The starting design was a nanobody directed at glucose-inhibited division protein B from Actinomycetota, possibly a single domain of it. All structures and binding effects described here were computed, and none was measured.

Target sequence: MRPSLGEVLDQLERSRHLGFLGDGPVGDHAAHALELLGAALRVGGGTVLDLGSGGGVPGLLALLEPAWTRVVLVDRSQRRCAFLRSCVAELGVGDLVDVVVGEAEIVARRDELRERADCVVARSFGPAAATVECAAPLVRVGGLVIVSDPPTGRSWPEDGLTALGLSELEHDGHTKLSIFEKTTPTDERFPRRAGVPARKPLWS

Starting nanobody: QVQLQESGGGLVQAGGSLRLSCAASGSISSMYVVTWYRQAPGKQREWVATMTFSGITLYASSVEGRFTLSRDNAKNTVYLQMNSLKPEDTAVYYCNLVTRRGEYWGQGTQVTVSS

Predicted starting complex, target first:
């Protein structure tokens, strides 16, 4: 049985109390998450992977939409993943949610995760190029990568995206989201080893 | 091609009510995630309310208890009922629709609440 909005918001309050969510009311975080996940429904549903899930946003909000039949929460922090596992237990959704601890670059090379997700969502967690270098290998051909952008926007050069197997989809510029279709498999050289995408992004 | 049209804005005294409409046209078979934002002059755009694909509603704390989202699927229209309006609610209100085909914005409707 899927949790209510109130039950999910209670977990986000716990998250904020522990310092895993930024400032502001949890309702604002939830609304942004729901917008990101709404854009993600363009893929039709299935498995959504939340890369750099942190305090559970946007990933836990996916539980509110039945079209998402599997949710994968990825974060490098043991402490944040222990929290996420406690959320999964309290919400009673262990059959729907996998929590994966690890560096994005390492997780993206696991056979059971590489090119498996219908959609990968990421809130900004580094340079734009690093984010999509890590996200692209996790999504299947025909799937989507959706990234939350800062107010100043981000650069998405066509040749850089093509190298990762991505193509930018036309999106109204009034939101802070960038949407990419996975058009070809990501070259096996990507993602580069842990830390390299952030230190030496493929583009600025 | 989808177009959104907001309507129902206007001038109202504090304590009054307005009902905003956001009507979708074009080839949408159903509405997905609908969000209302507002923006006062010189301020950043502010989230007001969201209705999910499954009909779950979420409100900003500044409007909770006063504003109510609803929708009429037969008309492809979402409504924002705004009661107990305050001068602080004065803004241009925007409807955002995220569907399986893309994201769409209306042009906005002005709400002005006089003290």
């Amino acid at each position: 049985m899927r949790p209510s909005l109130g039950e999910v918001l209670d977990q986000l309050e716990r998250s904020r109390h522990l310092g895993f969510l930024g400032d502001g009311p949890v309702g604002d975080h939830a609304a942004h998450a729901l917008e990101l996940l709404g854009a993600a429904l363009r893929v039709g549903g299935g498995t959504v992977l939340d890369l750099g899930s942190g305090g559970g946003v946007p990933g836990l909000l996916a539980l509110l939409e039945p079209a998402w039949t599997r949710v994968v929460l990825v974060d490098r922090s043991q402490r944040r993943c222990a929290f996420l596992r406690s959320c999964v237990a309290e919400l009673g959704v262990g059959d729907l949610v996998d929590v994966v601890v690890g560096e994005a670059e390492i997780v993206a090379r696991r056979d059971e995760l590489r090119e498996r997700a219908d959609c990968v969502v990421a809130r900004s967690f580094g340079p734009a190029a690093a984010t999509v270098e890590c996200a692209a290998p996790l999504v299947r051909v025909g799937g989507l990568v959706i990234v939350s952008d800062p107010p100043t926007g981000r650069s998405w050069p066509e040749d850089g995206l093509t190298a990762l197997g991505l193509s930018e989809l036309e999106h109204d510029g009034h939101t802070k989201l960038s949407i990419f279709e996975k058009t070809t498999p990501t070259d096996e050289r990507f993602p580069r080893r842990a830390g390299v995408p952030a230190r030496k992004p493929l583009w600025s | 091609q989808v177009q959104l049209q907001e309507s129902g804005g206007g001038l109202v005294q504090a304590g009054g009510s307005l009902r905003l409409s956001c009507a979708a046209s074009g080839s949408i078979s159903s509405m997905y995630v609908v969000t209302w934002y507002r923006q006062a002059p010189g301020k950043q755009r502010e989230w007001v309310a969201t209705m999910t694909f499954s009909g779950i509603t979420l409100y900003a704390s500044s409007v909770e208890g006063r504003f109510t989202l609803s929708r009429d699927n037969a008309k492809n229209t979402v409504y924002l009922q705004m009661n107990s309006l305050k001068p602080e609610d004065t803004a241009v209100y925007y409807c955002n629709l995220v569907t399986r085909r893309g994201e769409y914005w209306g042009q906005g409707t002005q709400v002005t609440v006089s003290s």

Residues are numbered sequentially along each chain, without an antibody numbering scheme.

The nanobody sat across a largely helical surface. Its Thr35 (CDR1) and Tyr37 (framework) hydrogen-bonded to target Glu35, while framework Trp47 covered target Gly27, Asp28 and Ala31. In CDR2, Thr52, Ile56 and Leu58 met a nonpolar patch formed by target Leu5, Ala30, Ala31, Leu34 and Leu64. CDR3 and framework Trp105 reached target Ala39, Arg42, His171, His174 and Thr175. Edits below always refer to the nanobody.

The first design combined p.Leu58Glu in CDR2 with p.Asn96Asp in CDR3 and came out behind the start in the prediction. Leu58 had rested on target Leu5, Ala30 and Ala31, and Asn96 had grazed target Glu35. The variant could not be placed reliably. One carboxylate in a nonpolar patch and another beside a glutamate were both plausible liabilities.

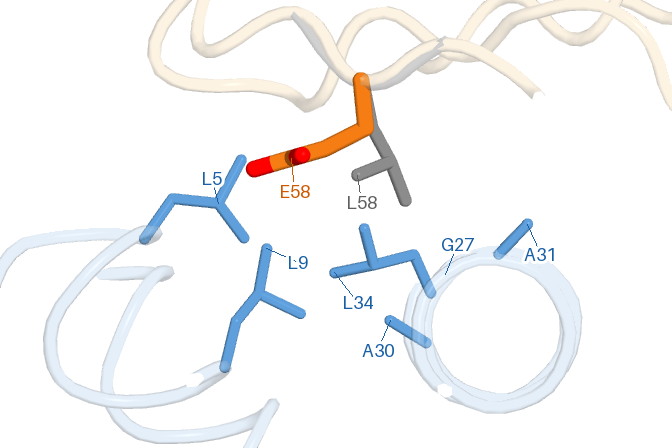
The p.Leu58Glu edit laid onto the earlier pose near target Leu5, Ala30 and Ala31, with the old side chain gray, the new one orange and target residues blue. These views use one predicted model apiece and draw its polar contacts as dashes; the description keeps to bonds found in a majority of the models.

With p.Ile56Phe in CDR2 and p.Val98Phe in CDR3, the next design ranked worse than the start. Ile56 had touched target Leu5 and Leu64, and Val98 had touched target Ala39. No dependable binding arrangement emerged, so poor fit of either rigid ring remained a conjecture.

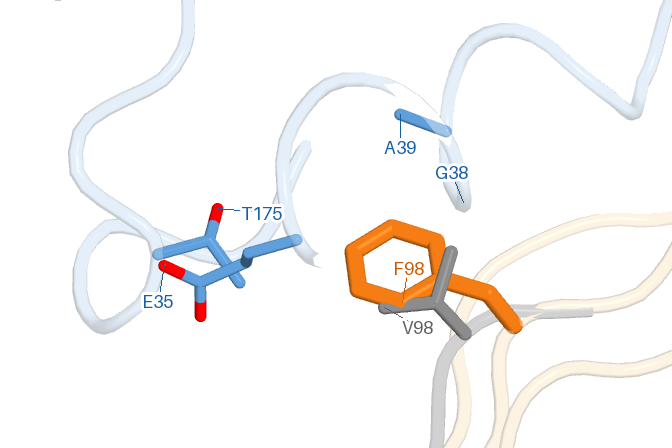
The p.Val98Phe edit with target Glu35, Gly38, Ala39 and Thr175.

Pairing p.Phe53Tyr in CDR2 with p.Thr99Arg in CDR3 underperformed the start in silico, leaving the nanobody's position uncertain. Phe53 had only brushed target Glu65, and Thr99 had no consistent partner, so the old contacts did not explain the result.

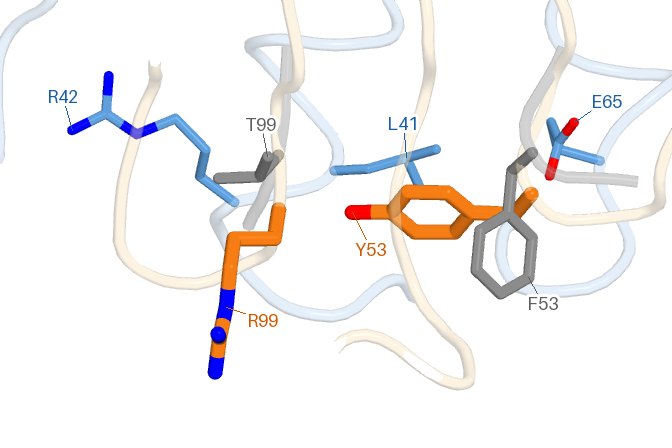
The p.Phe53Tyr and p.Thr99Arg edits with target Leu41, Arg42 and Glu65.

For p.Val33Leu in CDR1 with p.Val98Arg, predicted binding was greatly improved, and this became the best design so far. Val33 had scarcely reached target Leu34 and Gly38, whereas the longer leucine settled against Leu34 and Glu35. Arg98 kept the contact with target Ala39, added Gly38 and hydrogen-bonded to Thr175. Nanobody Tyr32 also gained contact with target Arg42, while nanobody Glu103 lost target His171. Arginine probably suited the site because its flexible stem could lie along the helix and deliver a charged tip to polar residues beyond, though neither edit was tested alone.

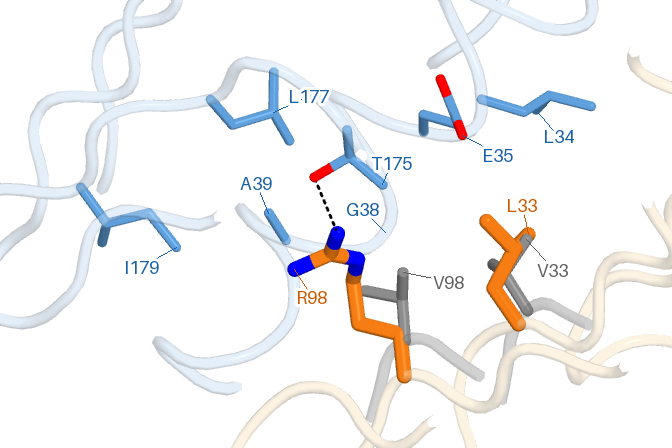
The p.Val33Leu and p.Val98Arg edits with target Leu34, Glu35, Gly38, Ala39 and Thr175.

Adding p.Ser54Thr in CDR2 and p.Arg98Ile put the design far behind the best so far in the prediction, with no trustworthy placement. Ser54 had only skimmed target Leu64 and Glu65. Isoleucine could not reproduce the reach of Arg98 or its hydrogen bond to target Thr175, making that edit the likelier cause.

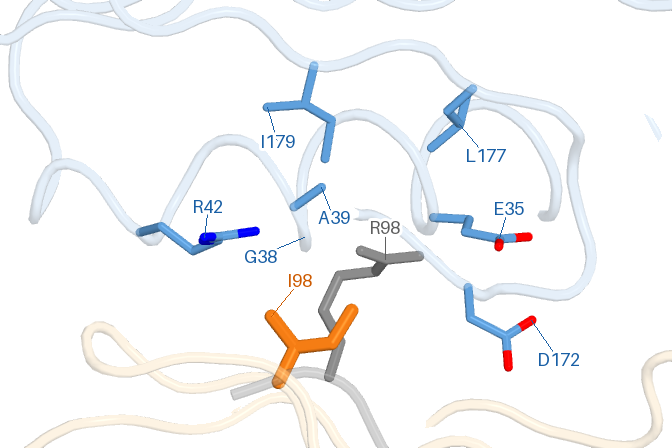
The p.Arg98Ile edit with target Glu35, Gly38, Ala39 and Asp172.

Two CDR1 edits, p.Tyr32Pro and p.Leu33Ile, were together expected to hurt severely. Tyr32 had leaned on target Leu41 and Arg42, and Leu33 on Leu34 and Glu35. The modelled complex became unreliable. Proline removed the aromatic ring and restricted the backbone, while isoleucine branched closer to it, and either might have unsettled the loop.

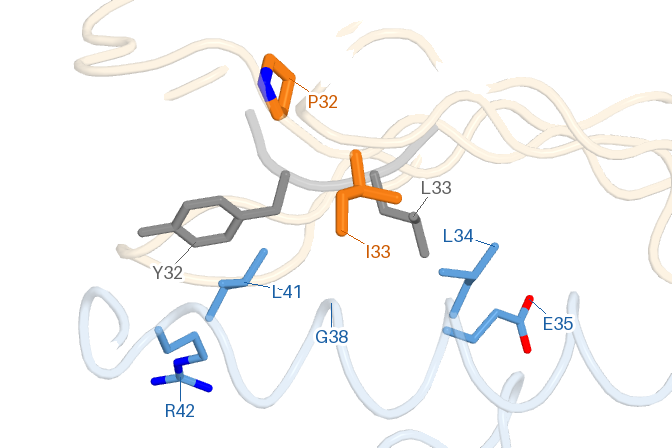
The p.Tyr32Pro and p.Leu33Ile edits with target Leu34, Glu35, Leu41 and Arg42.

On its own, p.Glu103Ser in CDR3 outperformed the best design so far in silico and was carried forward. Glu103 had pressed against target Asp172, bringing two negative charges together. Serine hydrogen-bonded to that aspartate, and nanobody Trp105 gained a hydrogen bond to it too. Exchanging repulsion for a small neutral donor was the likely benefit.

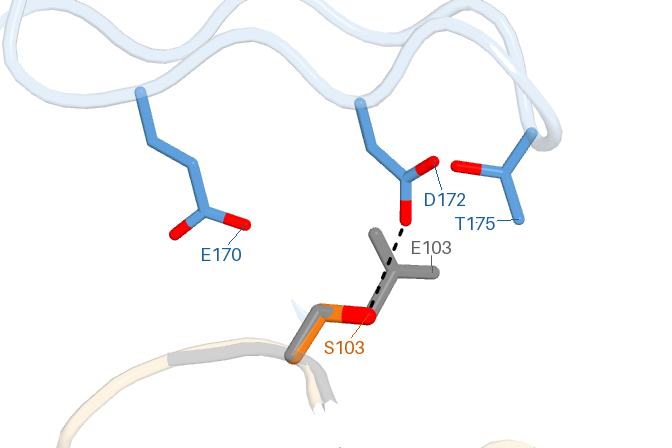
The p.Glu103Ser edit with target Glu170, Asp172 and Thr175.

A design carrying p.Arg98Asp and p.Arg101Tyr, both in CDR3, ranked far worse. In the best design so far, Arg98 lay along target Gly38 and Ala39 and now formed a salt bridge with Glu170. Aspartate lost the bridge and made only glancing contact with target Glu35, Gly38 and Ala39. Position 101 merely brushed target Arg42 before and after, so the short, negative residue at 98 was the stronger suspect.

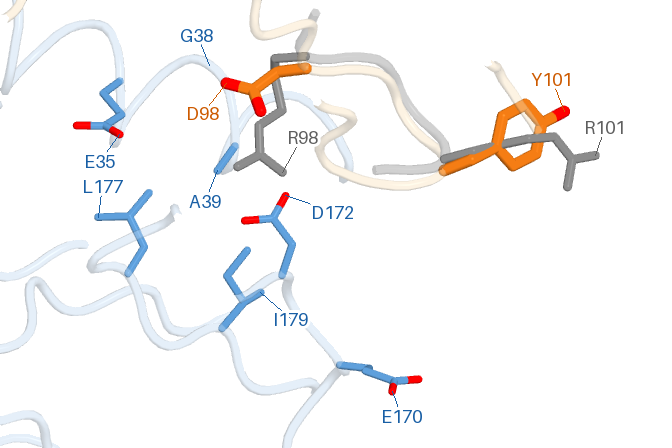
The p.Arg98Asp and p.Arg101Tyr edits with target Glu35, Gly38, Ala39 and Glu170.

The CDR2 pair p.Phe53Arg and p.Ile56Leu came out ahead in the prediction and became the best design so far. Phe53 had no lasting contact at this stage, whereas arginine formed a salt bridge with target Glu65. Leu56 kept the isoleucine's contact with target Leu64 but lost Leu5. The new charge pair offered a plausible explanation, although the edits were not separated.

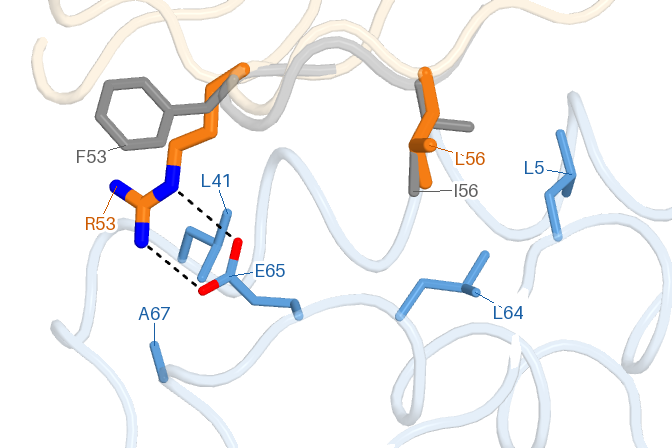
The p.Phe53Arg and p.Ile56Leu edits with target Leu5, Leu64 and Glu65.

Predicted binding was sharply reduced by p.Leu58Val with p.Ser103Gly. Valine retained target Leu5 and touched Gly27, but gave up the leucine's contacts with Ala30 and Ala31. Gly103 traded the serine's hydrogen bond to target Asp172 for a backbone bond to Glu170. Either loss could have mattered.

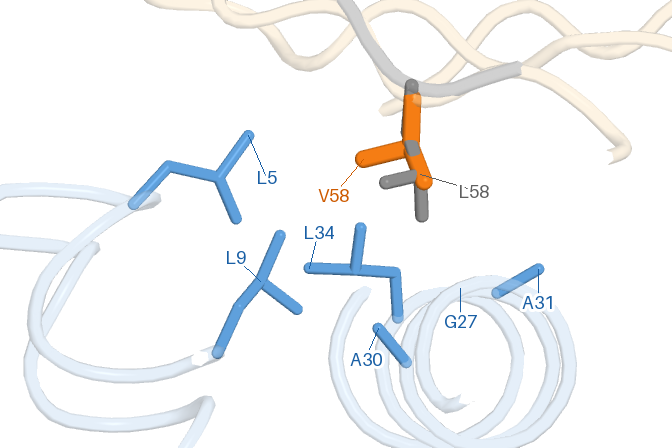
The p.Leu58Val edit with target Leu5, Gly27, Ala30 and Ala31.

Combining p.Leu58Asn with p.Gly102Tyr in CDR3 underperformed badly in silico and yielded no credible placement. Asparagine offered a polar amide where leucine had covered target Leu5, Ala30 and Ala31. Tyrosine added bulk where glycine had just grazed target Glu170, and may also have strained the loop.

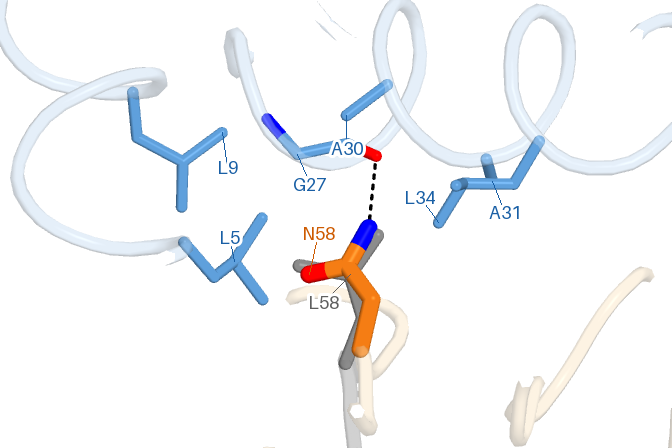
The p.Leu58Asn edit with target Leu5, Ala30, Ala31 and Leu34.

With p.Arg53Leu and p.Asn96Thr, predicted binding was essentially unchanged, and the edits were not kept. Leu53 replaced the salt bridge with close contact against target Leu41 and Glu65. Thr96 still skimmed target Glu35 but no longer Thr175. Nanobody Ser54 gained a backbone hydrogen bond to target Glu65, and Arg98 gained a bond to the Glu35 backbone and a salt bridge with Asp172, while Ser103 lost its bond to Asp172. The bridge at 53 therefore seemed replaceable, at least alongside these adjustments.

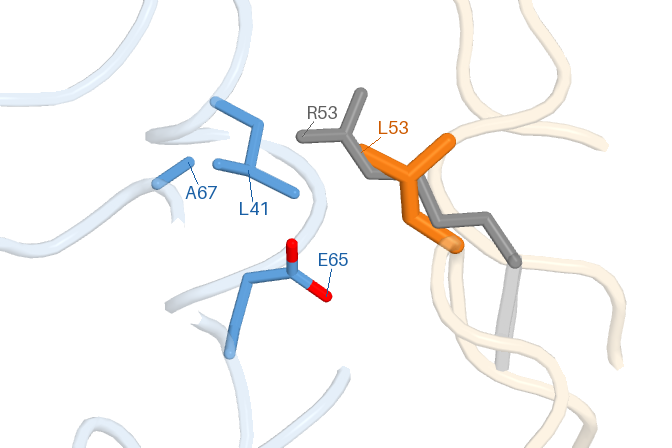
The p.Arg53Leu edit with target Leu41, Glu65 and Ala67.

The single edit p.Gly102Asn ranked far worse than the best design so far. Glycine had made slight contact with target Glu170, and asparagine found no stable partner. In distant CDR2, Thr52 lost target Leu34, Arg53 lost its bridge to Glu65, and Leu56 shifted from Leu64 to Leu5. Nanobody Arg101 gained a backbone hydrogen bond to target Arg42. Such widespread changes suggested that glycine permitted a loop shape that seated the whole nanobody.

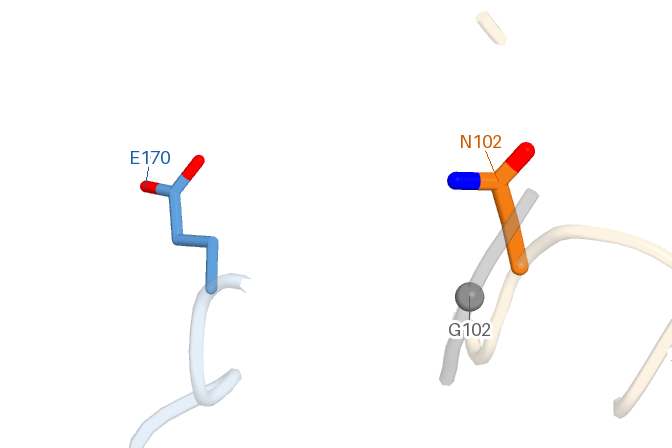
The p.Gly102Asn edit with target Glu170.

Tested alone, p.Leu58Val came out far behind in the prediction. Valine again touched target Leu5 and Gly27 while missing Ala30 and Ala31. New contacts from nanobody Leu33 to target Gly38 and from nanobody Ser61 to target Pro25 did not compensate. This edit was thus sufficient for a large predicted loss, suggesting that the site needed leucine's reach as well as its nonpolar character.

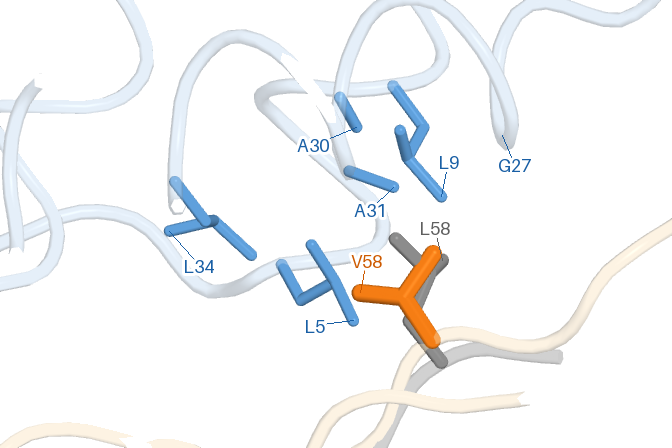
The p.Leu58Val edit with target Leu5, Gly27, Ala30 and Ala31.

A design with p.Ser29Ala in CDR1 and p.Leu56Ile ranked about level with the best so far and was not adopted. Position 29 made no regular target contact in either form. Ile56 regained target Leu5 alongside Leu64, and nanobody Ser103 added a backbone hydrogen bond to target Glu170. Leucine and isoleucine appeared similarly acceptable at 56.

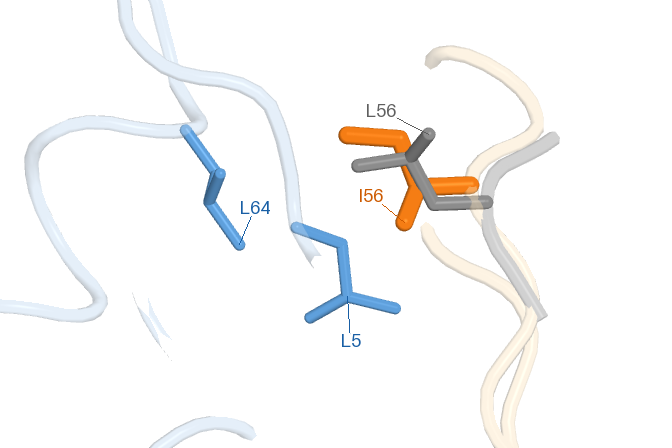
The p.Leu56Ile edit with target Leu5 and Leu64.

The best design overall carried p.Val33Leu, p.Phe53Arg, p.Ile56Leu, p.Val98Arg and p.Glu103Ser. It ranked far better than the start, and its interface was predicted with confidence.

Final nanobody: QVQLQESGGGLVQAGGSLRLSCAASGSISSMYLVTWYRQAPGKQREWVATMTRSGLTLYASSVEGRFTLSRDNAKNTVYLQMNSLKPEDTAVYYCNLRTRRGSYWGQGTQVTVSS

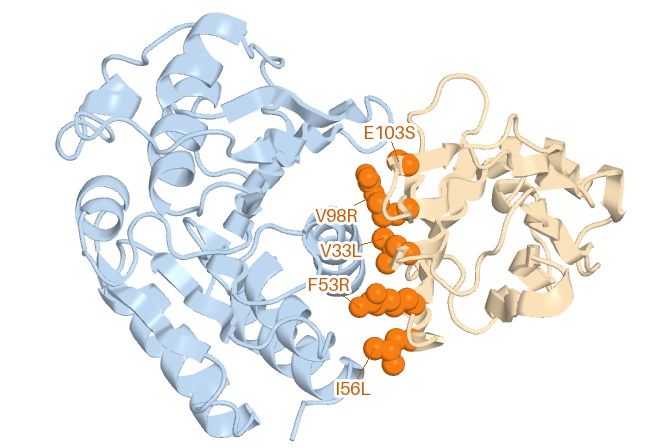
The final complex, with the target pale blue, the nanobody pale orange and side chains differing from the start as orange spheres.

The predictions favored a binder that covered this target's nonpolar helical surface and complemented its acidic edges. On the helices, that meant nanobody Leu58 against target Leu5, Ala30 and Ala31, leucine or isoleucine at 56 against Leu64, and Leu33 against Leu34 and Glu35. Nanobody Tyr32, Tyr37, Trp47 and Thr52 supplied supporting contacts, though none was varied alone. At the edges, they favored a long, positive Arg98 reaching target Glu170 and a small neutral donor at 103 joining Trp105 at target Asp172. Position 53 accommodated arginine or leucine near target Glu65, while 102 was best left as glycine. The clearest things to avoid were shortening Leu58, replacing Gly102 and placing a negative charge beside target Asp172. Paired edits also argued, less directly, against polar residues at 58 and short, acidic or aromatic ones at 98.